The target is a pyrin domain-containing protein from Theria, or possibly one domain of it.

Target sequence: MGITPRNILMNILEDLIEEELKKFKFQLEDPPLKDFGPLPRSQLHSAQPVDLAELLIRHYGVNYAVEVTKAVLEIINQRDLVEKLEQAIEKGKNRSN

Starting antibody Fv, with its heavy (HC) and light (LC) chains each numbered sequentially: VH: EVQLVESGGGLVQPGGSLRLSCAASGFTSSSSNMHWVRQAPGKGLEWVARIFTDSGDKRYADSVKGRFTISADTSKNTAYLQMNSLRAEDTAVYYCSRPYVPGVSEEDVWGQGTLVTVSS VL: DIQMTQSPSSLSASVGDRVTITCRASQDIGDDLAWYQQKPGKAPKLLIYSTDTLASGVPSRFSGSRSGTDFTLTISSLQPEDFATYYCQQEDLYSTTFGQGTKVEIK

Predicted structure:
């Protein structure tokens, strides 16, 4: 399993503790970024990080999923994870060159 | 009704420059993931560039990196493609496109295309 | 960049035929594959995203599936309006890639 968008998002989301993951899911139901359609509560309720990564990518597409994830992480005060996500994306870019 | 209208195409010599515009109207949503896709005469589709206007994040196909610049002016609802150092292989119809986003849009939106011809 | 190889490059079929078009990714892309239809002189139109999800208004005779890195577009009963060129499209974090296209012609 290489470095894929799903794995990058999953690894970031796995660093959220249960309380933080609950906050993350809450924001996805009515995300603060305008024009990103919300994910339905029924799909989020029991979702684990791997399920969330899949849902984000399926719902928003790869690139929007990253943008939504960064925005929600900032809102729930997870700036260190935003930076980690940005670094993982940049690391993947350098490897593909 | 959502519409995208490309303009700025034309005939240009190799090494020349052109600036394409993609004017958007009728949006019910301000989210903008704008793409440029080109199609050489009788050939397939080739993705060129995209921009997220919220974050300013930009990506380019390897074939155009360093020569083309995508940008947007949200006050005018317009995306641009600045094409420099043009080559014969850049000859194509250039489409702008706003991809489908579930829960936000009903369908993908494409313009009519604008022809760029690079010929000496 | 990820390479997308479509086959066949063209095919001839009759109204009512079942048509299948294949797209192979050069590496694992998960389900991040879309199918577009393009008629002559027109812009492309999205048919399927995320491998098997029909875009709004797309007839149910279109379907998508995946086996590993091989993706298939199926038209269960070809209609006159389905004569077109079909493209697969993949998107990753750094670029987007189209297949070379499959032209579906009337026999």
């Amino acid at each position: 399993m290489g470095i894929t968008p799903r794995n990058i998002l999953m690894n970031i989301l796995e660093d959220l503790i249960e309380e933080e993951l609950k906050k993350f899911k809450f924001q996805l139901e009515d995300p603060p970024l305008k024009d990103f359609g919300p994910l339905p509560r029924s799909q989020l309720h029991s979702a684990q990080p791997v399920d969330l990564a899949e849902l984000l990518i399926r719902h928003y597409g790869v690139n929007y999923a990253v943008e939504v994830t960064k925005a929600v992480l900032e809102i729930i005060n997870q700036r260190d994870l935003v930076e980690k996500l940005e670094q993982a994306i940049e690391k993947g870019k350098n490897r593909s060159n | 009704e959502v519409q995208l209208v490309e303009s700025g195409g034309g005939l240009v010599q190799p090494g020349g420059s052109l600036r394409l515009s993609c004017a958007a109207s009728g949006f019910t949503s301000s989210s903008s993931n704008m793409h440029w896709v080109r199609q050489a005469p009788g050939k397939g589709l080739e993705w060129v560039a995209r921009i997220f206007t919220d974050s300013g994040d930009k990506r380019y196909a390897d074939s155009v990196k360093g020569r083309f610049t995508i940008s947007a002016d949200t006050s005018k609802n317009t995306a641009y493609l600045q094409m420099n150092s043009l080559r014969a292989e850049d000859t194509a119809v250039y489409y702008c496109s706003r991809p489908y986003v579930p829960g936000v849009s009903e369908e993908d939106v494409w313009g009519q295309g604008t022809l760029v011809t690079v010929s000496s | 960049d990820i390479q997308m190889t479509q086959s066949p490059s063209s095919l001839s079929a009759s109204v009512g035929d079942r048509v299948t078009i294949t797209c192979r990714a050069s590496q694992d892309i998960g389900d991040d594959l879309a199918w577009y239809q393009q008629k002559p002189g027109k812009a492309p139109k999205l048919l399927i995203y995320s491998t098997d999800t029909l875009a709004s208004g797309v007839p149910s005779r279109f379907s998508g599936s995946r086996s590993g890195t091989d993706f298939t577009l199926t038209i269960s009963s070809l209609q006159p309006e389905d004569f077109a060129t079909y493209y697969c499209q993949q998107e990753d974090l750094y670029s987007t890639t189209f297949g070379q296209g499959t032209k579906v012609e009337i026999k």

All structures and binding effects here come from computation rather than measurement.

## Step 1: HC 30 and 102, LC 49

The mutations are aspartate in place of HC Ser30, alanine in place of HC Pro102 and phenylalanine in place of LC Tyr49. On the target, Ser30's backbone hydrogen-bonds to Asp35, Pro102 rests against His59, and Tyr49 grazes Arg58.

The result is a poorer predicted binder, so the start remains the running best. No reliable pose emerges, though an acid beside target Asp35 could plausibly be repelled.

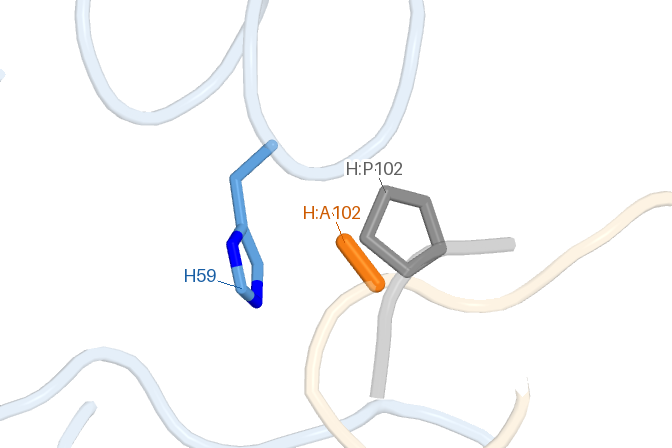
Alanine in place of HC Pro102 near target His59, with the old side chain gray, the new one orange and target residues blue. Each close-up shows one of several predicted models, with close polar atoms joined by dashes; the description keeps to bonds found in a majority of the models.

## Step 2: HC 55, LC 50

Aspartate goes in place of HC Ser55, which hydrogen-bonds to target Glu67, and glycine in place of LC Ser50, which brushes target Arg58.

The pair is predicted to be harmful and is dropped. The pose is uncertain, but trading a hydrogen-bond donor for a negative charge beside Glu67 is a likely cost.

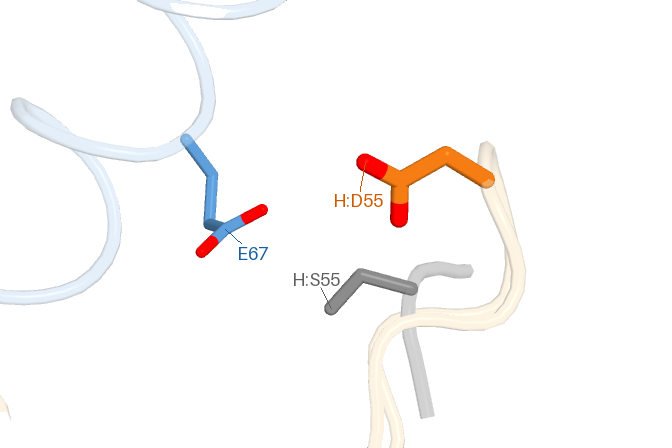
Aspartate in place of HC Ser55, with target Glu67.

## Step 3: HC 104 and 106, LC 94

This step puts serine in place of HC Val104, proline in place of HC Glu106 and tryptophan in place of LC Tyr94. Val104 packs against target Asp35 and Phe36, while Glu106 has no stable contact. Tyr94 lies against target Ile89, Gly92 and Lys93, hydrogen-bonding to the backbones of Ile89 and Lys93.

This is a better predicted binder and becomes the running best. Trp94 gives up the Lys93 bond but reaches target Ile8, while Ser104 and Pro106 make no lasting contact. Wider packing or a CDR-H3 loop stiffened by proline might help; the effects cannot be separated.

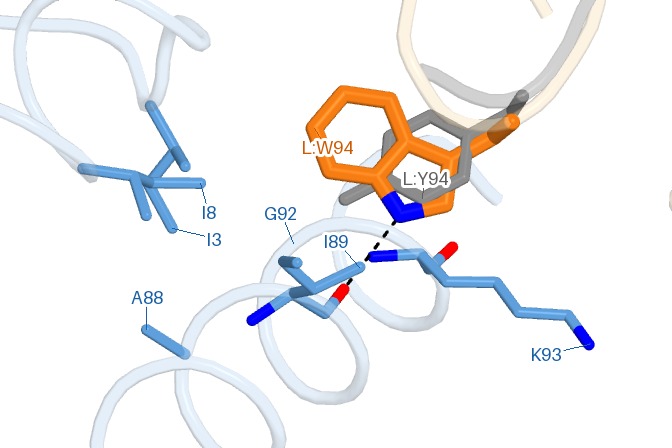
Tryptophan in place of LC Tyr94, with target Ile8, Ile89, Gly92 and Lys93.

## Step 4: HC 59, 98 and 102

The HC receives tyrosine in place of Arg59, histidine in place of Arg98 and aspartate in place of Pro102. The arginines lightly touch target Ile89 and Asp35, respectively, and the proline packs against target His59 and Tyr60.

A far poorer predicted binder results, and it is discarded. No dependable pose is found. Removing two positive charges and adding a negative one may suit this acid-bearing surface badly.

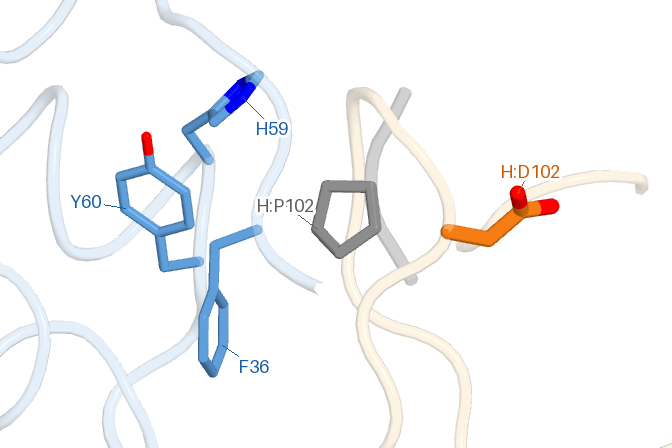
Aspartate in place of HC Pro102, with target Phe36, His59 and Tyr60.

## Step 5: HC 32, 50 and 54

Here the HC has arginine in place of Ser32, leucine in place of Arg50 and glutamine in place of Asp54. Ser32 skims target Tyr64, Arg50 hydrogen-bonds to target Asn63, and Asp54 has no regular partner.

Together they are predicted to be harmful, leaving the running best unchanged. Arg32 packs against Tyr64 and Gln54 grazes target Leu33 and Glu67, but Leu50 hardly reaches Asn63. Its side chain cannot hydrogen-bond, a loss that may outweigh the added packing.

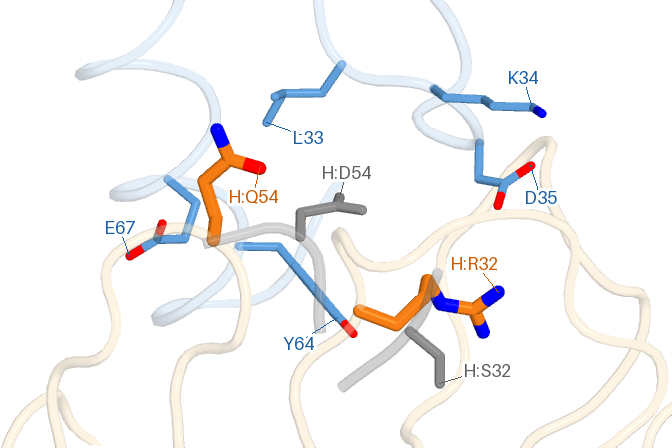
Glutamine in place of HC Asp54 and arginine in place of HC Ser32, with target Leu33, Tyr64 and Glu67.

## Step 6: HC 50 and 54, LC 94

Tyrosine goes in place of HC Arg50, serine in place of HC Asp54 and aspartate in place of LC Trp94. Arg50 bonds to target Asn63, Asp54 lacks a steady contact, and Trp94 covers target Ile8, Ile89, Gly92 and Lys93 while bonding to Ile89's backbone.

The combination is predicted to be very harmful and is set aside. The pose is unresolved, but a small, charged aspartate probably cannot replace a ring on that largely nonpolar patch. Losing Arg50 may add to the cost.

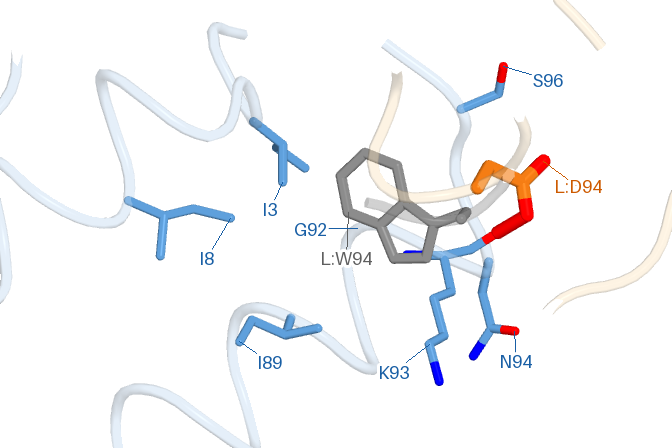
Aspartate in place of LC Trp94, with target Ile8, Ile89, Gly92 and Lys93.

## Step 7: HC 31, 33 and 54

The HC takes aspartate in place of Ser31, phenylalanine in place of Asn33 and arginine in place of Asp54. Of the old residues, only Asn33 has a steady contact, against target Tyr64.

The trio is predicted to be helpful and is carried forward. Phe33 spreads over target Asn63, Tyr64 and Glu67, with a backbone hydrogen bond to Tyr64. Asp31 and Arg54 both pack against target Leu33 and bond to that loop's backbone, at Lys34 and Pro32 respectively. Arg54 also reaches target Ala71. Gripping helix and loop together probably outweighs a few packing losses elsewhere.

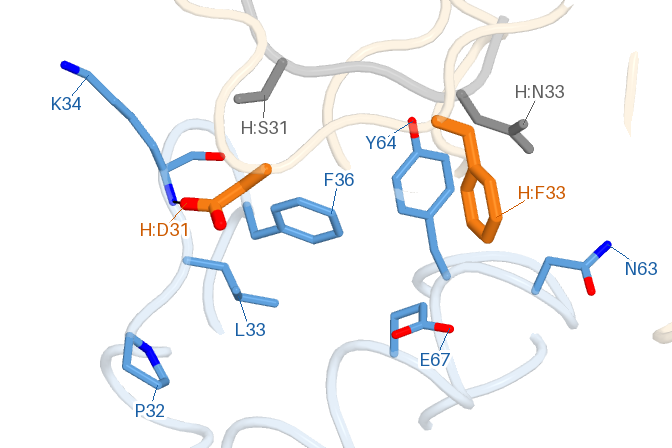
Phenylalanine in place of HC Asn33 and aspartate in place of HC Ser31, with target Leu33, Lys34, Asn63, Tyr64 and Glu67.

## Step 8: HC 52, 59 and 102

Next come valine in place of HC Phe52, lysine in place of HC Arg59 and arginine in place of HC Pro102. Phe52 packs against target Tyr64 and Glu67, Arg59 now forms a salt bridge with target Glu90, and Pro102 touches target Tyr60.

This variant is a poorer predicted binder and is not kept. Arg102 extends across target His59, Tyr60 and Gly61. However, Val52 loses Tyr64, Lys59 loses the salt bridge and sits by the positive target Lys93, and HC Arg54 leaves the target loop. Those losses may explain the decline.

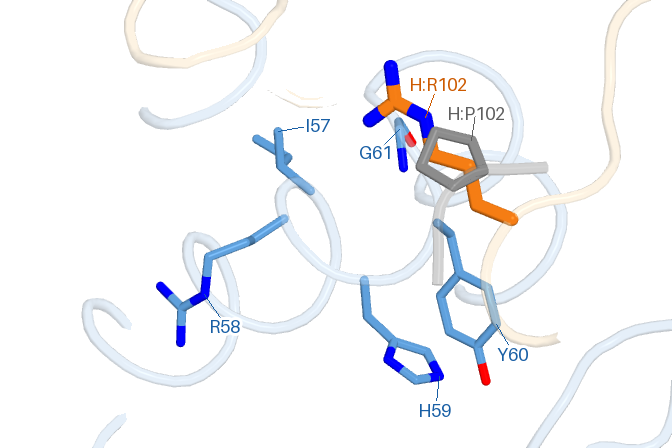
Arginine in place of HC Pro102, with target His59, Tyr60 and Gly61.

## Step 9: HC 31 and 101, LC 93

This step has tryptophan in place of HC Asp31, leucine in place of HC Val101 and alanine in place of LC Leu93. Asp31 holds target Leu33 and Lys34, Val101 meets target Tyr64, and Leu93 nestles among target Pro5, Val62, Val66 and Ile89.

These mutations are predicted to be harmful, and the running best stands. Trp31 packs widely, including on target Val68 and Ala71, and Leu101 adds target Phe36. But Ala93 retains only Ile89, and HC Arg54 loses its loop contacts. An underfilled hydrophobic patch and crowding by tryptophan are both plausible causes.

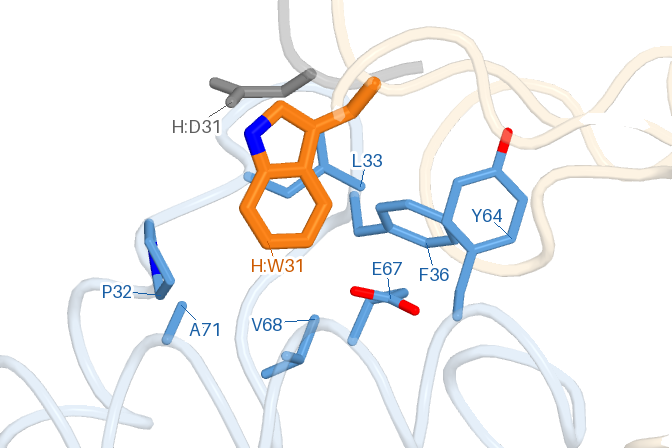
Tryptophan in place of HC Asp31, with target Leu33, Tyr64, Glu67, Val68 and Ala71.

## Step 10: HC 32, 59 and 102

The HC gets glycine in place of Ser32, serine in place of Arg59 and leucine in place of Pro102. The old residues brush target Tyr64, pair with target Glu90 and pack against target Tyr60, respectively.

The outcome is a poorer predicted binder, which is dropped. Gly32 still grazes Tyr64, but Ser59 and Leu102 hold nothing steadily, and HC Asp31 releases the target loop. New contacts, including a salt bridge from HC Asp57 to target Lys70, apparently fail to compensate.

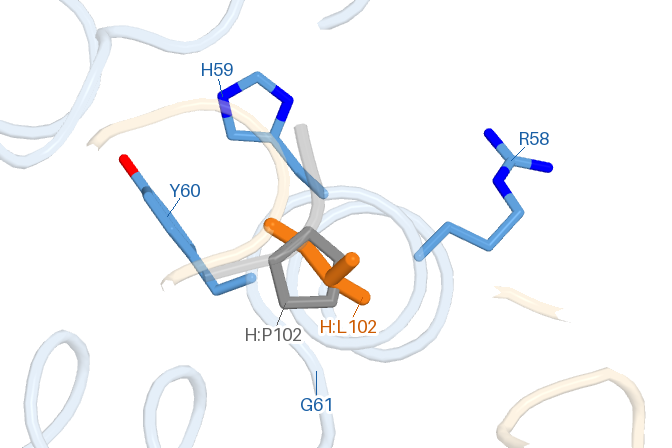
Leucine in place of HC Pro102, with target Arg58, His59, Tyr60 and Gly61.

## Step 11: HC 102, LC 94

Arginine goes in place of HC Pro102, which lies against target Tyr60, and tyrosine in place of LC Trp94, which covers target Ile89, Gly92 and Lys93 and bonds to Ile89's backbone.

The pair gives a better predicted binder and a new running best. Arg102 packs against target Tyr60 and Gly61 and hydrogen-bonds to the backbones of target Ile57 and Arg58. Exposed carbonyls at a helix end suit a positive donor. Tyr94 restores the Lys93 backbone bond. Either may contribute, and step 8's decline now seems more likely to stem from its other mutations.

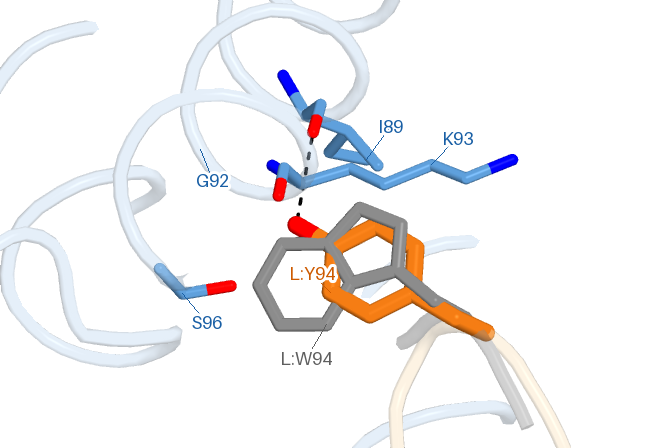
Tyrosine in place of LC Trp94, with target Ile89, Gly92 and Lys93.

## Step 12: HC 105, LC 94

The mutations are glycine in place of HC Ser105, which has no stable contact, and tryptophan in place of LC Tyr94, which bonds to the backbones of target Ile89 and Lys93.

They are predicted to be harmful and are not retained. Gly105 makes no steady contact. Trp94 gains target Ile8 and Gly92 but loses the Lys93 bond, and HC Phe52, Arg54 and Ser55 each lose a contact. The larger ring may shift the antibody's seating.

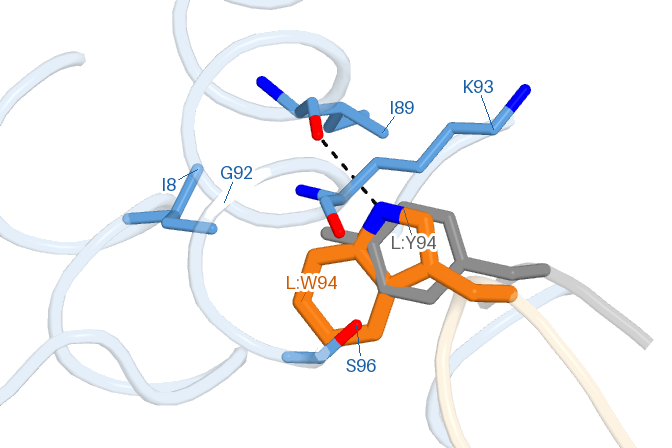
Tryptophan in place of LC Tyr94, with target Ile8, Ile89, Gly92 and Lys93.

## Step 13: HC 29, LC 94

Phenylalanine goes in place of HC Ser29, currently without a steady partner, alongside tryptophan in place of LC Tyr94, which holds target Ile89 and Lys93.

This too is a poorer predicted binder, so the running best stays. Phe29 finds no partner, and step 12's losses recur. That suggests tyrosine fits this design better, and that step 3's gain came from its HC mutations or depended on context.

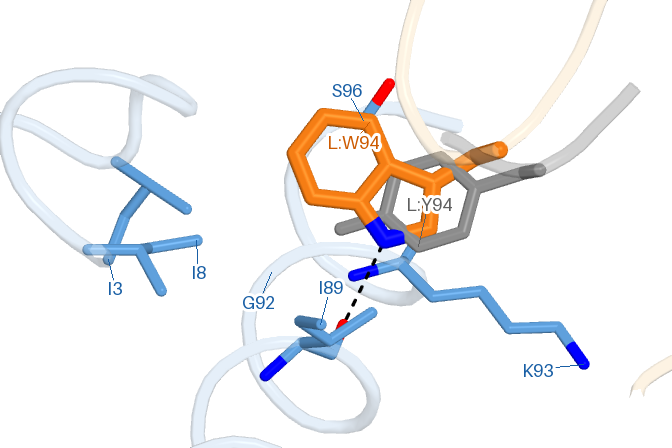
Tryptophan in place of LC Tyr94, with target Ile8, Ile89, Lys93 and their neighbors.

## Step 14: HC 57 and 105

The HC receives threonine in place of Asp57, which sits near the like-charged target Glu67, and glycine in place of Ser105, which has no lasting contact.

The pair is predicted to be harmless, performing about the same, and is not adopted. Thr57 removes the repulsion and hydrogen-bonds to target Lys70, while Gly105 stays unengaged. The contacts do not explain the lack of gain.

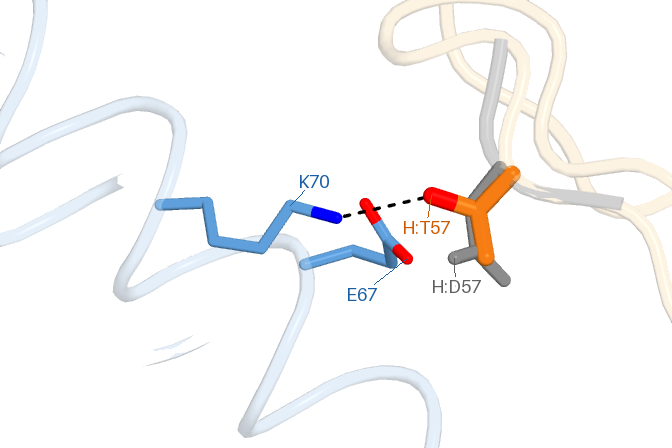
Threonine in place of HC Asp57, with target Glu67 and Lys70.

## Step 15: HC 105, LC 51

Glycine goes in place of HC Ser105 and alanine in place of LC Thr51. Neither old residue touches the target consistently.

The result is a poorer predicted binder and is discarded. The new residues make no steady contact either, yet HC Phe52 loses target Phe36 and HC Arg54 loses target Ala71. Any cause is probably indirect, perhaps through loop shape.

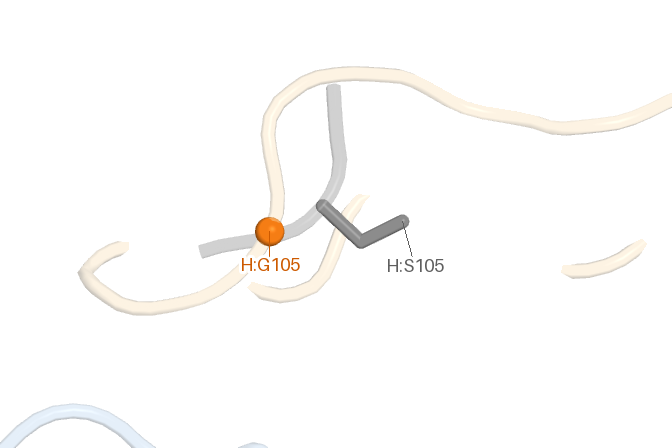
Glycine in place of HC Ser105, with no target residue close enough to draw.

## The overall best

The design from step 11 is a far better predicted binder than the start, with a confidently modelled interface. It carries HC Asp31, Phe33, Arg54, Arg102, Ser104 and Pro106, and its LC is back to the original.

Final sequence: VH: EVQLVESGGGLVQPGGSLRLSCAASGFTSSDSFMHWVRQAPGKGLEWVARIFTRSGDKRYADSVKGRFTISADTSKNTAYLQMNSLRAEDTAVYYCSRPYVRGSSPEDVWGQGTLVTVSS VL: DIQMTQSPSSLSASVGDRVTITCRASQDIGDDLAWYQQKPGKAPKLLIYSTDTLASGVPSRFSGSRSGTDFTLTISSLQPEDFATYYCQQEDLYSTTFGQGTKVEIK

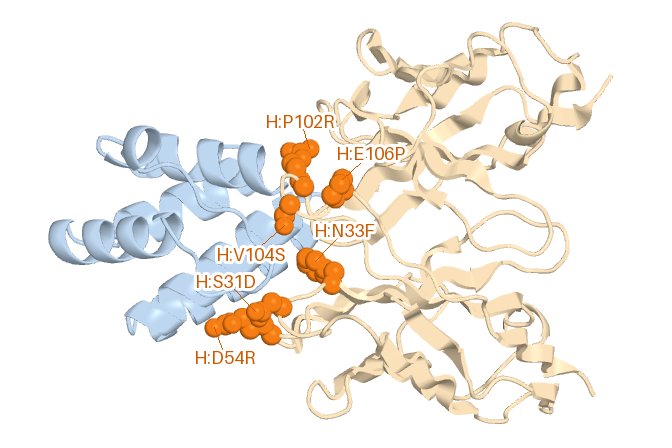
The final complex, with the target pale blue, the binder pale orange and side chains that differ from the start as orange spheres.

Since mutations came in groups, each position's role is an inference. The predictions favor aromatic rings at HC 33 and 52 and a hydrophobic side chain at HC 101 around target Tyr64. Polar partners flank them, with HC Arg50 bonding to target Asn63 and HC Ser55 to target Glu67. HC Asp31 and Arg54 hold the target loop at Leu33, and HC Ser104 bonds to the backbone of target Asp35 in the final model.

Arginine is favored at HC 102, facing the backbone of target Ile57 and Arg58, and at HC 59, beside target Glu90. LC 93 appears to need leucine's bulk against target Pro5, Val62 and Ile89. LC 94 calls for an aromatic ring, preferably tyrosine, which can bond to the backbones of target Ile89 and Lys93.

The predictions argue against new acids at HC 30, 55 and 102 or LC 94, against shrinking HC Phe52 or LC Leu93, and against replacing HC Arg50 or Arg59.